# Designing a minibinder against an Amycolatopsis L,D-transpeptidase

The surface this binder covers on an L,D-transpeptidase from Amycolatopsis is made of strands and neighbouring loops, with a mix of aromatic, aliphatic and charged side chains. The binder is a largely helical miniprotein of 63 residues.

Target sequence, possibly a single domain of the enzyme: MTTAPPPSSVSSAPKPTTSTPKKTTTTPKKTTTKPAASPAVPCTVTEGACVDISAKKAWLLSGGKVVYGPVSITTGRKGYPTPAGTFNVLYKEKMHYSKEFDDAEMPNSVFFYPGDAFHTGSLSTPSHGCVHLSSSASLKFFNTLGVGDPVQVVP

Starting binder sequence: NEYEEALEFFRKNGKPPETREELLEQFIAYMQEAARKRDAERSQRLPAYFRAVAEELGWPFGH

Here is the predicted structure of the unmutated complex.
Amino acid sequence: MTTAPPPSSVSSAPKPTTSTPKKTTTTPKKTTTKPAASPAVPCTVTEGACVDISAKKAWLLSGGKVVYGPVSITTGRKGYPTPAGTFNVLYKEKMHYSKEFDDAEMPNSVFFYPGDAFHTGSLSTPSHGCVHLSSSASLKFFNTLGVGDPVQVVP
Amino acid sequence: NEYEEALEFFRKNGKPPETREELLEQFIAYMQEAARKRDAERSQRLPAYFRAVAEELGWPFGH
Repeated sequence: MTTAPPPSSVSSAPKPTTSTPKKTTTTPKKTTTKPAASPAVPCTVTEGACVDISAKKAWLLSGGKVVYGPVSITTGRKGYPTPAGTFNVLYKEKMHYSKEFDDAEMPNSVFFYPGDAFHTGSLSTPSHGCVHLSSSASLKFFNTLGVGDPVQVVP
Repeated sequence: NEYEEALEFFRKNGKPPETREELLEQFIAYMQEAARKRDAERSQRLPAYFRAVAEELGWPFGH
């Protein structure tokens, strides 16, 4: 009954060849500071927020440039991951009260997915999907992000 | 109560969600539409409606 097999492709690997040697001259001098054009931001959006789950960092962007961050974050625990993808801010609540925590305060909530927001929270305990920020960072995110702004979350 | 109001919202505006994923997808779509139309009343009320439904049906949003 069933099943067509998935298509397979055959590919051949190219082989590299050369190995020219020697040099050790390495002076990798690169290193310098690059405050300007070097964006180590792992996102492709040019406005809004960028969240890097693996690095535990987030940034605010405007005009293709980092305007705030990196700041430290924590995100969802196993079983309750913060969703990856590109989203838009859905709504903001200056103070949200979480029923799961007996009406615990979630200051500066900026929701970008149902049930997931940036807000002030622990930077050492994973969430159930929200992006926890320090108080000062969450205030900056709240005051900078507007409804509709992109939020890109990379794994 | 808020759950009953939320159910009435769903019946008037579309089909009530049958799964948690549908609830979340509908919430996103309604919030984006409310923002695009600048419908402040709906933007303010829909989060409470969707949370009430999620809570009653056991599909929590997470917070």

At the outset, the binder's second helix lies against target L90, Y91, Y113 and P114. Its third helix meets target Y91, H96, K99 and F111, and its C-terminal tail reaches target M106, P114, G115 and C130.

All structures and outcomes here are computed: each verdict comes from a predicted interface score, with no assay behind it. Each variant is compared with the parent sequence, meaning the best design up to that point. Mutations are always in the binder.

## 1. L24A/E55P

L24A/E55P underperforms the starting sequence in silico. In the parent, L24 on helix 2 rests against target Y113 and P114, while E55 on helix 3 forms a salt bridge with target K99. The variant cannot be placed reliably on the target. Alanine offers less nonpolar surface, and proline removes a charge and tends to break helices, so either could be responsible.

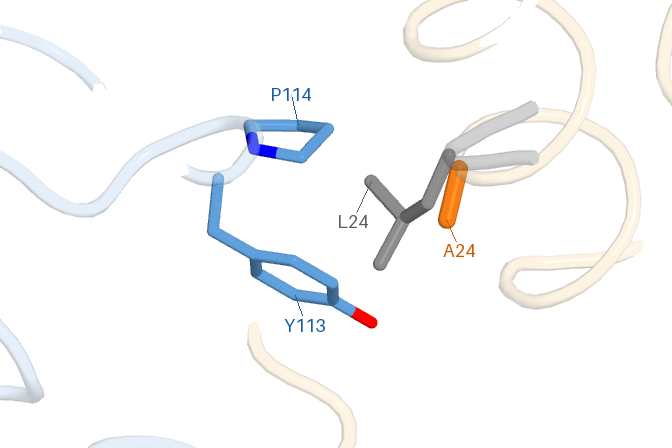
L24A overlaid on the parent pose beside target Y113 and P114, with the old side chain gray, the new one orange and target residues blue. Throughout, dashed lines are the polar contacts of just the one model drawn; the text goes by what most predictions agree on, which may be fewer bonds.

## 2. M31Q

M31Q is far inferior by the score. M31, on helix 2, lies against target L90 and Y91, and with glutamine there the prediction finds no dependable pose. The two side chains are similar in length, so the likely problem is a polar amide on a nonpolar patch.

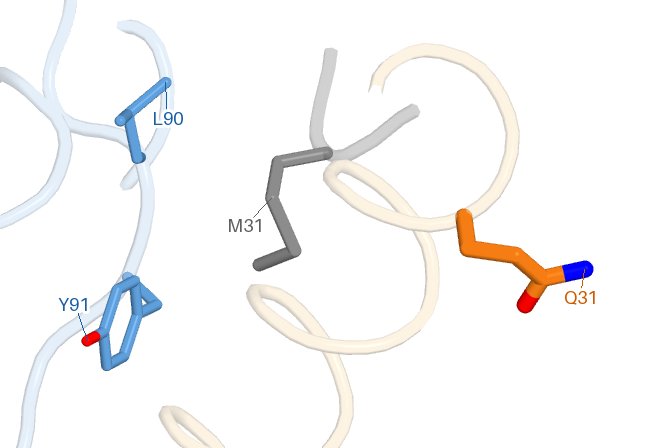
M31Q overlaid on the parent pose, with target L90 and Y91.

## 3. F27P

With F27P, the design underperforms by a wide margin in silico. The F27 ring on helix 2 contacts target Y91 and P114, whereas the variant's placement is uncertain. Proline both removes the ring and takes away a backbone NH in mid-helix, and this variant cannot separate the two effects.

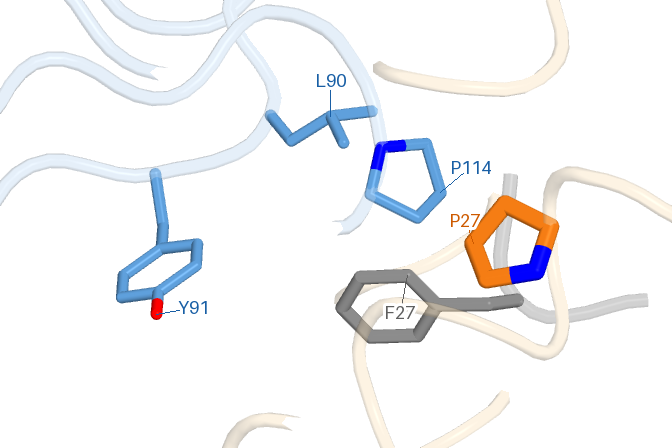
F27P, with target L90, Y91 and P114.

## 4. F27V/P47A

F27V/P47A greatly outperforms the parent in silico. V27 keeps no consistent contact with the target, while A47 on helix 3 sits against target Y91, as the proline did. The binder shifts, bringing A35 onto target L90 and R38 against target G148, where it also forms a salt bridge with D149. It gives up the contacts of L24 with target P114 and I28 with target L90, along with the hydrogen bond from R51 to target Y91.

A smaller residue at 27 may let the binder settle differently, and alanine may favor a more regular helix 3, but neither mutation is tested alone. The F27 ring is dispensable in this setting, which suggests that F27P suffers from its backbone effect. F27V/P47A becomes the parent sequence.

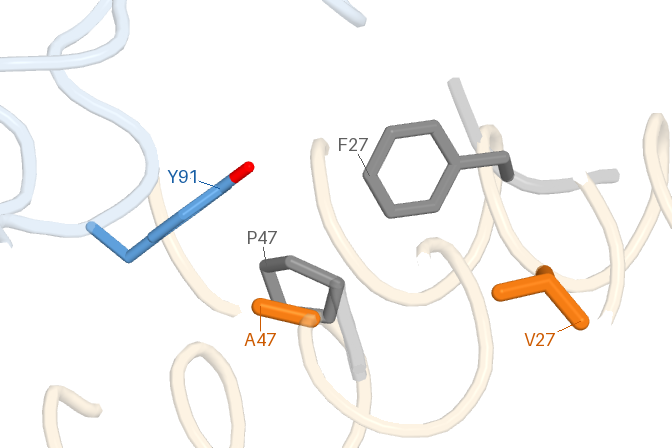
F27V/P47A beside target Y91, with the earlier binder overlaid on the variant's pose.

## 5. I28Y

By the score, I28Y is much inferior to the new parent. I28 on helix 2 touches target P114, and tyrosine extends that contact to target L90 and Y113. Elsewhere, binder W59 loses its hydrogen bond to the backbone of target P114. The larger ring may disturb how the helix and tail sit together around this proline, so touching more residues need not mean a better fit.

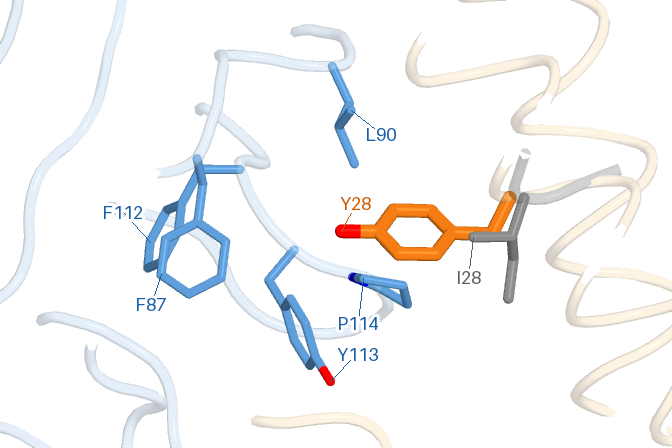
I28Y, with target F87, L90, F112, Y113 and P114.

## 6. M31Q

M31Q, now on the F27V/P47A background, underperforms heavily in silico. Methionine contacts target Y91 in this parent, whereas glutamine lies against target L90. The salt bridge from E55 to target K99 and the hydrogen bond from W59 to target P114 both disappear. The same result on two backgrounds suggests that this position needs a nonpolar side chain.

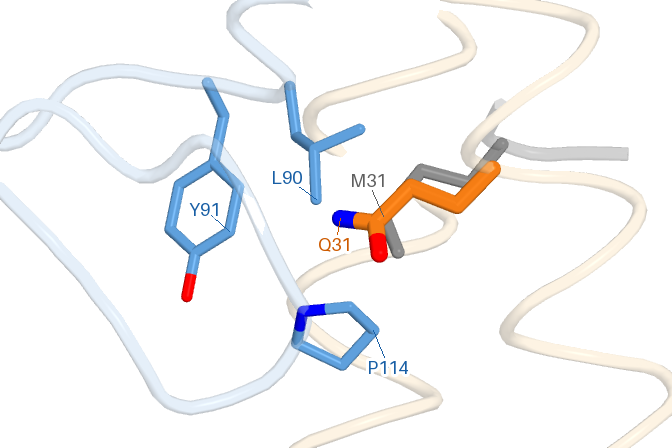
M31Q, with target L90, Y91 and P114.

## 7. A40D/F61L

The score ranks A40D/F61L as far inferior. In the parent, A40 on helix 3 touches target V147, and F61 in the tail lies against target E100 and G115. No reliable pose emerges for the variant. Aspartate would put a charge against a valine, and leucine lacks the flat face of a ring, but their separate costs are unknown.

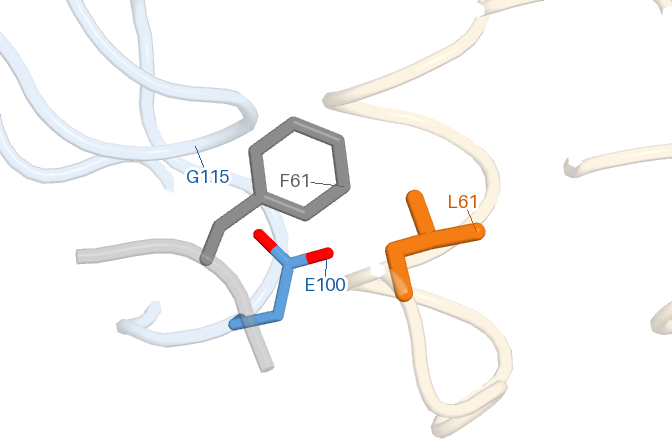
F61L overlaid on the parent pose, with target E100 and G115.

## 8. A35I

A35I substantially underperforms its parent in silico. A35, on helix 2, sits against target L90, and the isoleucine variant has no well-defined placement. Both residues are nonpolar, so size is the probable cause: a branched side chain may not fit where the helix approaches the target closely.

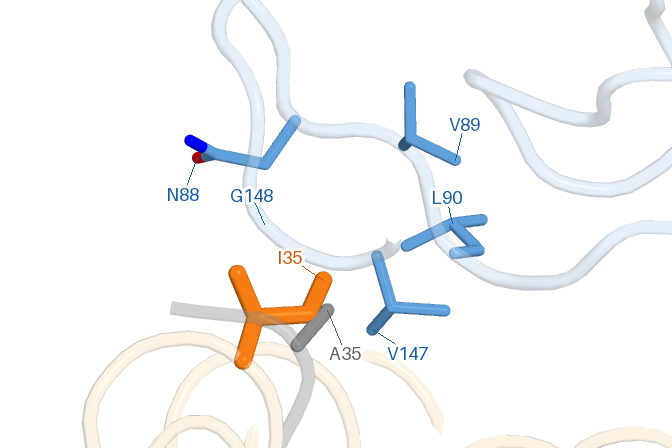
A35I overlaid on the parent pose, with target N88, V89, L90, V147 and G148.

## 9. A47F/H63L

A47F/H63L is inferior by the score. F47 keeps alanine's contact with target Y91 and adds F111. At the C-terminus, L63 still touches target F101 and A104 and keeps the backbone hydrogen bond to H128, but trades packing against H128 for M106.

Other contacts appear, including binder Q44 with target Y91 and binder R51 and F61 with target H96. However, M31 leaves target Y91, and W59 loses its bond to target P114. The added ring may crowd the area around Y91, although H63L could also contribute.

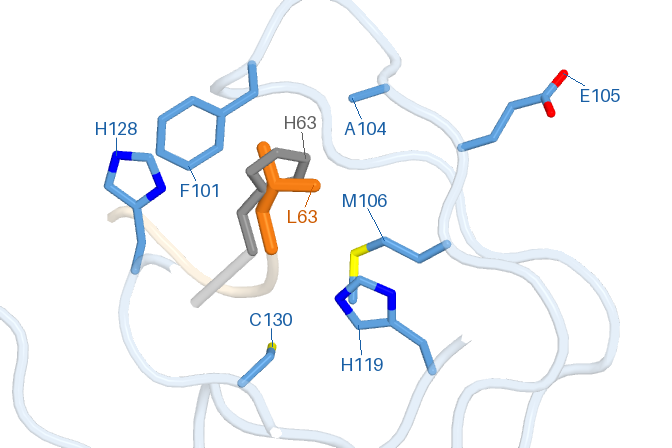
H63L, with target F101, A104, M106, H119, H128 and C130.

## 10. F61Y/H63N

The tail variant F61Y/H63N underperforms in silico. Y61 retains the contact with target G115 but not E100. N63 keeps target F101 and the backbone bond to H128, and adds another hydrogen bond to H128, but no longer packs against A104 or H128. W59 again loses its bond to target P114. The extra polar contact may not repay the lost packing, though the two mutations cannot be judged separately.

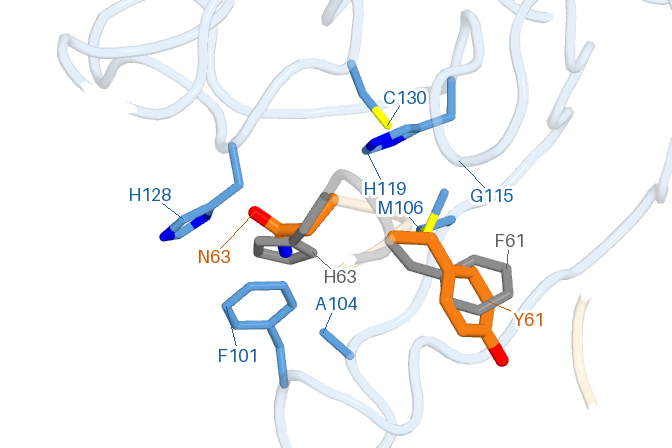
F61Y/H63N, with target F101, A104, M106, G115, H119, H128 and C130.

## 11. R51E

R51E is superior by the score. R51 on helix 3 forms a salt bridge with target E93. Glutamate instead hydrogen-bonds to target Y91 and H96 and packs against Y91, despite lying near the like charge of E93. Binder F50 gains contact with target Y91, P60 reaches target F101, and F61 exchanges target E100 for H96.

Charge alone would predict the opposite result. A plausible reading is that the shorter side chain suits the polar groups of Y91 and H96 and lets its neighbours settle closer. The parent sequence now carries F27V/P47A/R51E.

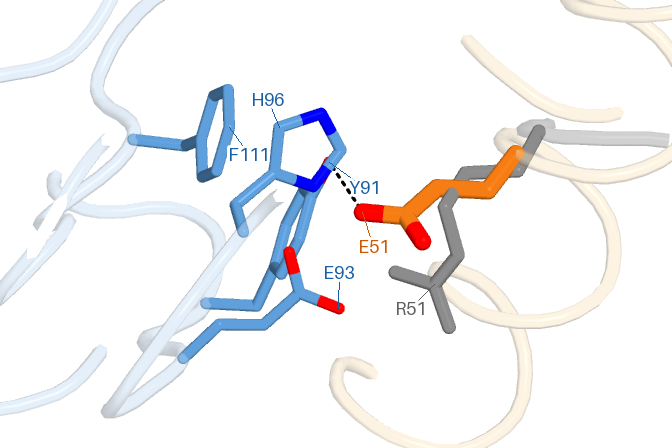
R51E, with target Y91, E93, H96 and F111.

## 12. I28V/W59F

I28V/W59F underperforms sharply in silico. V28 still touches target P114, as isoleucine does. F59 only grazes P114 and lacks the indole NH that tryptophan can donate to the backbone there. H63 gains a backbone bond to target G129, but E51 loses its packing on target Y91 and its bond to H96, and P60 leaves target F101. The missing donor is the more obvious suspect, though I28V is not ruled out.

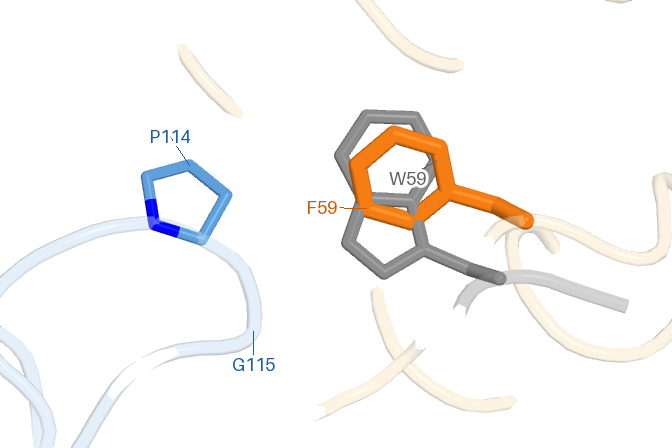
W59F, with target P114 and G115.

## 13. E51F

E51F proves inferior to the parent by the score. Phenylalanine packs against target Y91, H96 and F111 and removes the like charge near E93, but cannot make glutamate's hydrogen bonds to Y91 and H96. Binder M31 and F50 lose contact with target Y91, and Q44 loses its bond to the backbone of target K92. New contacts, such as R38 with the backbone of target V147, do not compensate. This site appears to favor a hydrogen-bonding partner over aromatic bulk.

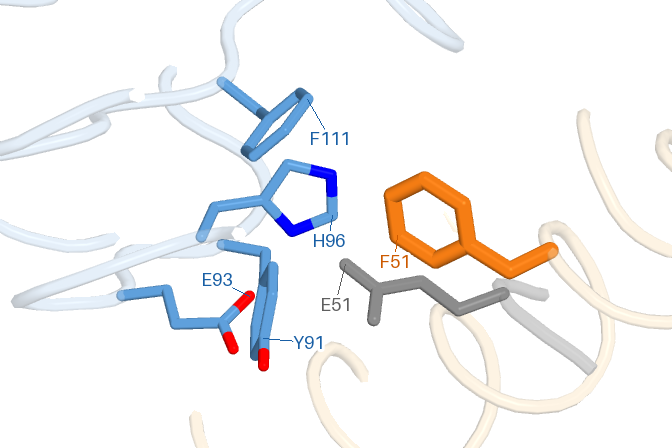
E51F, with target Y91, E93, H96 and F111.

## 14. R38Y

R38Y is markedly inferior by the score. R38, in the loop between helices 2 and 3, lies against target G148 and forms a salt bridge with D149. With tyrosine, the binder's position becomes uncertain. A neutral, rigid ring cannot replace that charge pair, which probably secures this edge of the interface.

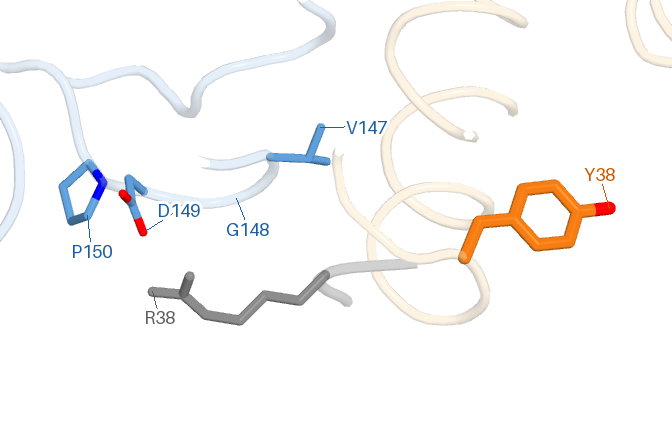
R38Y overlaid on the parent pose, with target V147, G148, D149 and P150.

## 15. E55Q/F61L

In silico, E55Q/F61L underperforms the parent. Position 55 only brushes target K99 with either side chain. F61, in contrast, nestles against target H96, S98, F111 and G115 and makes a backbone hydrogen bond with S98, whereas L61 merely skims E100, F101 and G115.

R38 gains a bond to target V147 and F50 moves from target Y91 to G115, while Q44 and W59 lose their bonds to the target backbone. The contacts point to F61L as the larger cost, although it is not isolated.

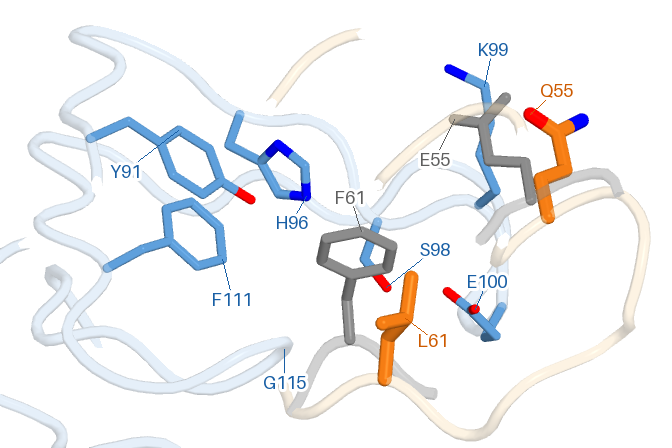
E55Q/F61L, with target Y91, H96, S98, K99, E100, F111 and G115.

## 16. I28W

I28W underperforms by a large margin in silico. Tryptophan keeps isoleucine's contact with target P114 and adds Y113, but the binder shifts. M31 moves from target Y91 to P114, Q32 leaves target L90, and Q44 trades its bond to the backbone of target K92 for contact with Y91. As with I28Y, a large ring here seems to displace contacts elsewhere.

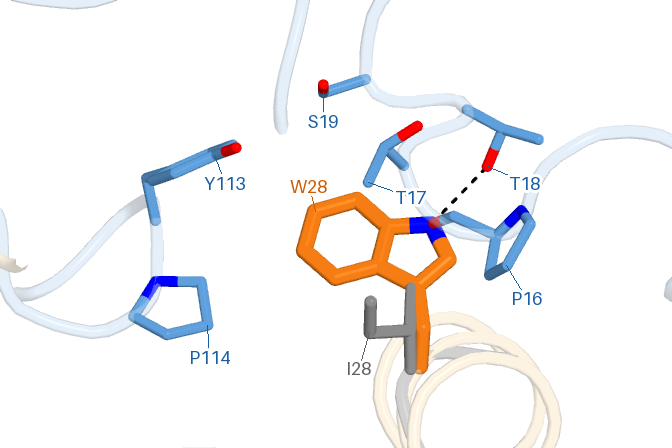
I28W with target Y113, P114 and P16 to S19, the earlier binder being overlaid on the variant's pose.

## The best design

The best design is F27V/P47A/R51E, from variant 11. It is far superior to the starting sequence by the score, and its interface is predicted with confidence.

Final binder sequence: NEYEEALEFFRKNGKPPETREELLEQVIAYMQEAARKRDAERSQRLAAYFEAVAEELGWPFGH

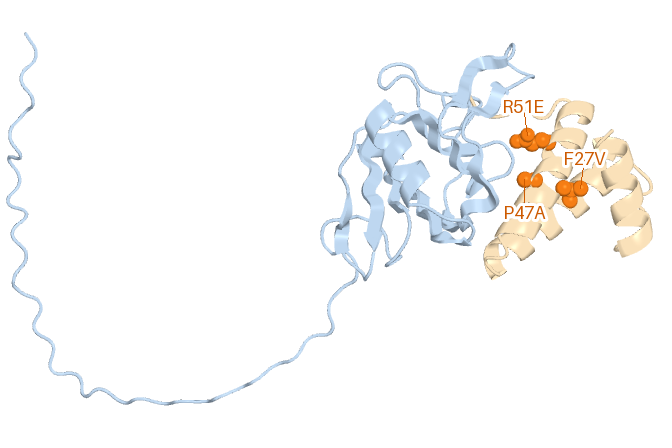
The whole final complex, with the target pale blue, the binder pale orange and the side chains that differ from the start as orange spheres.

## What this target wants from a binder

The predictions favor a close, mostly nonpolar fit over target L90, Y91 and P114. On the binder, that means a compact aliphatic residue such as isoleucine at 28, methionine at 31 and a small residue at 35. A47 and F50 also cover target Y91. Valine at 27 and alanine at 47 are supported only as a pair.

Around this core, the predictions favor specific polar partners: arginine at 38 for target D149, and glutamate at 51 for target Y91 and H96. Binder S43, Q44 and W59 hydrogen-bond to the backbone of target L90, K92 and P114, respectively, and the W59 bond is missing from several lower-ranked variants.

In the modelled tail, F61 rests against target H96, S98, F111 and G115, and G62 bonds to the backbone of target G115, H128 and C130. P60 and H63 meet target F101. Keeping W59, F61 and H63 is the favored choice, though each is changed only alongside another mutation.

The predictions disfavor proline within the contact helices, glutamine at 31, extra bulk at 35, and aromatic rings at 28, 38 or 51. A larger side chain often touches more of this target, yet ranks lower as the contacts around it are lost.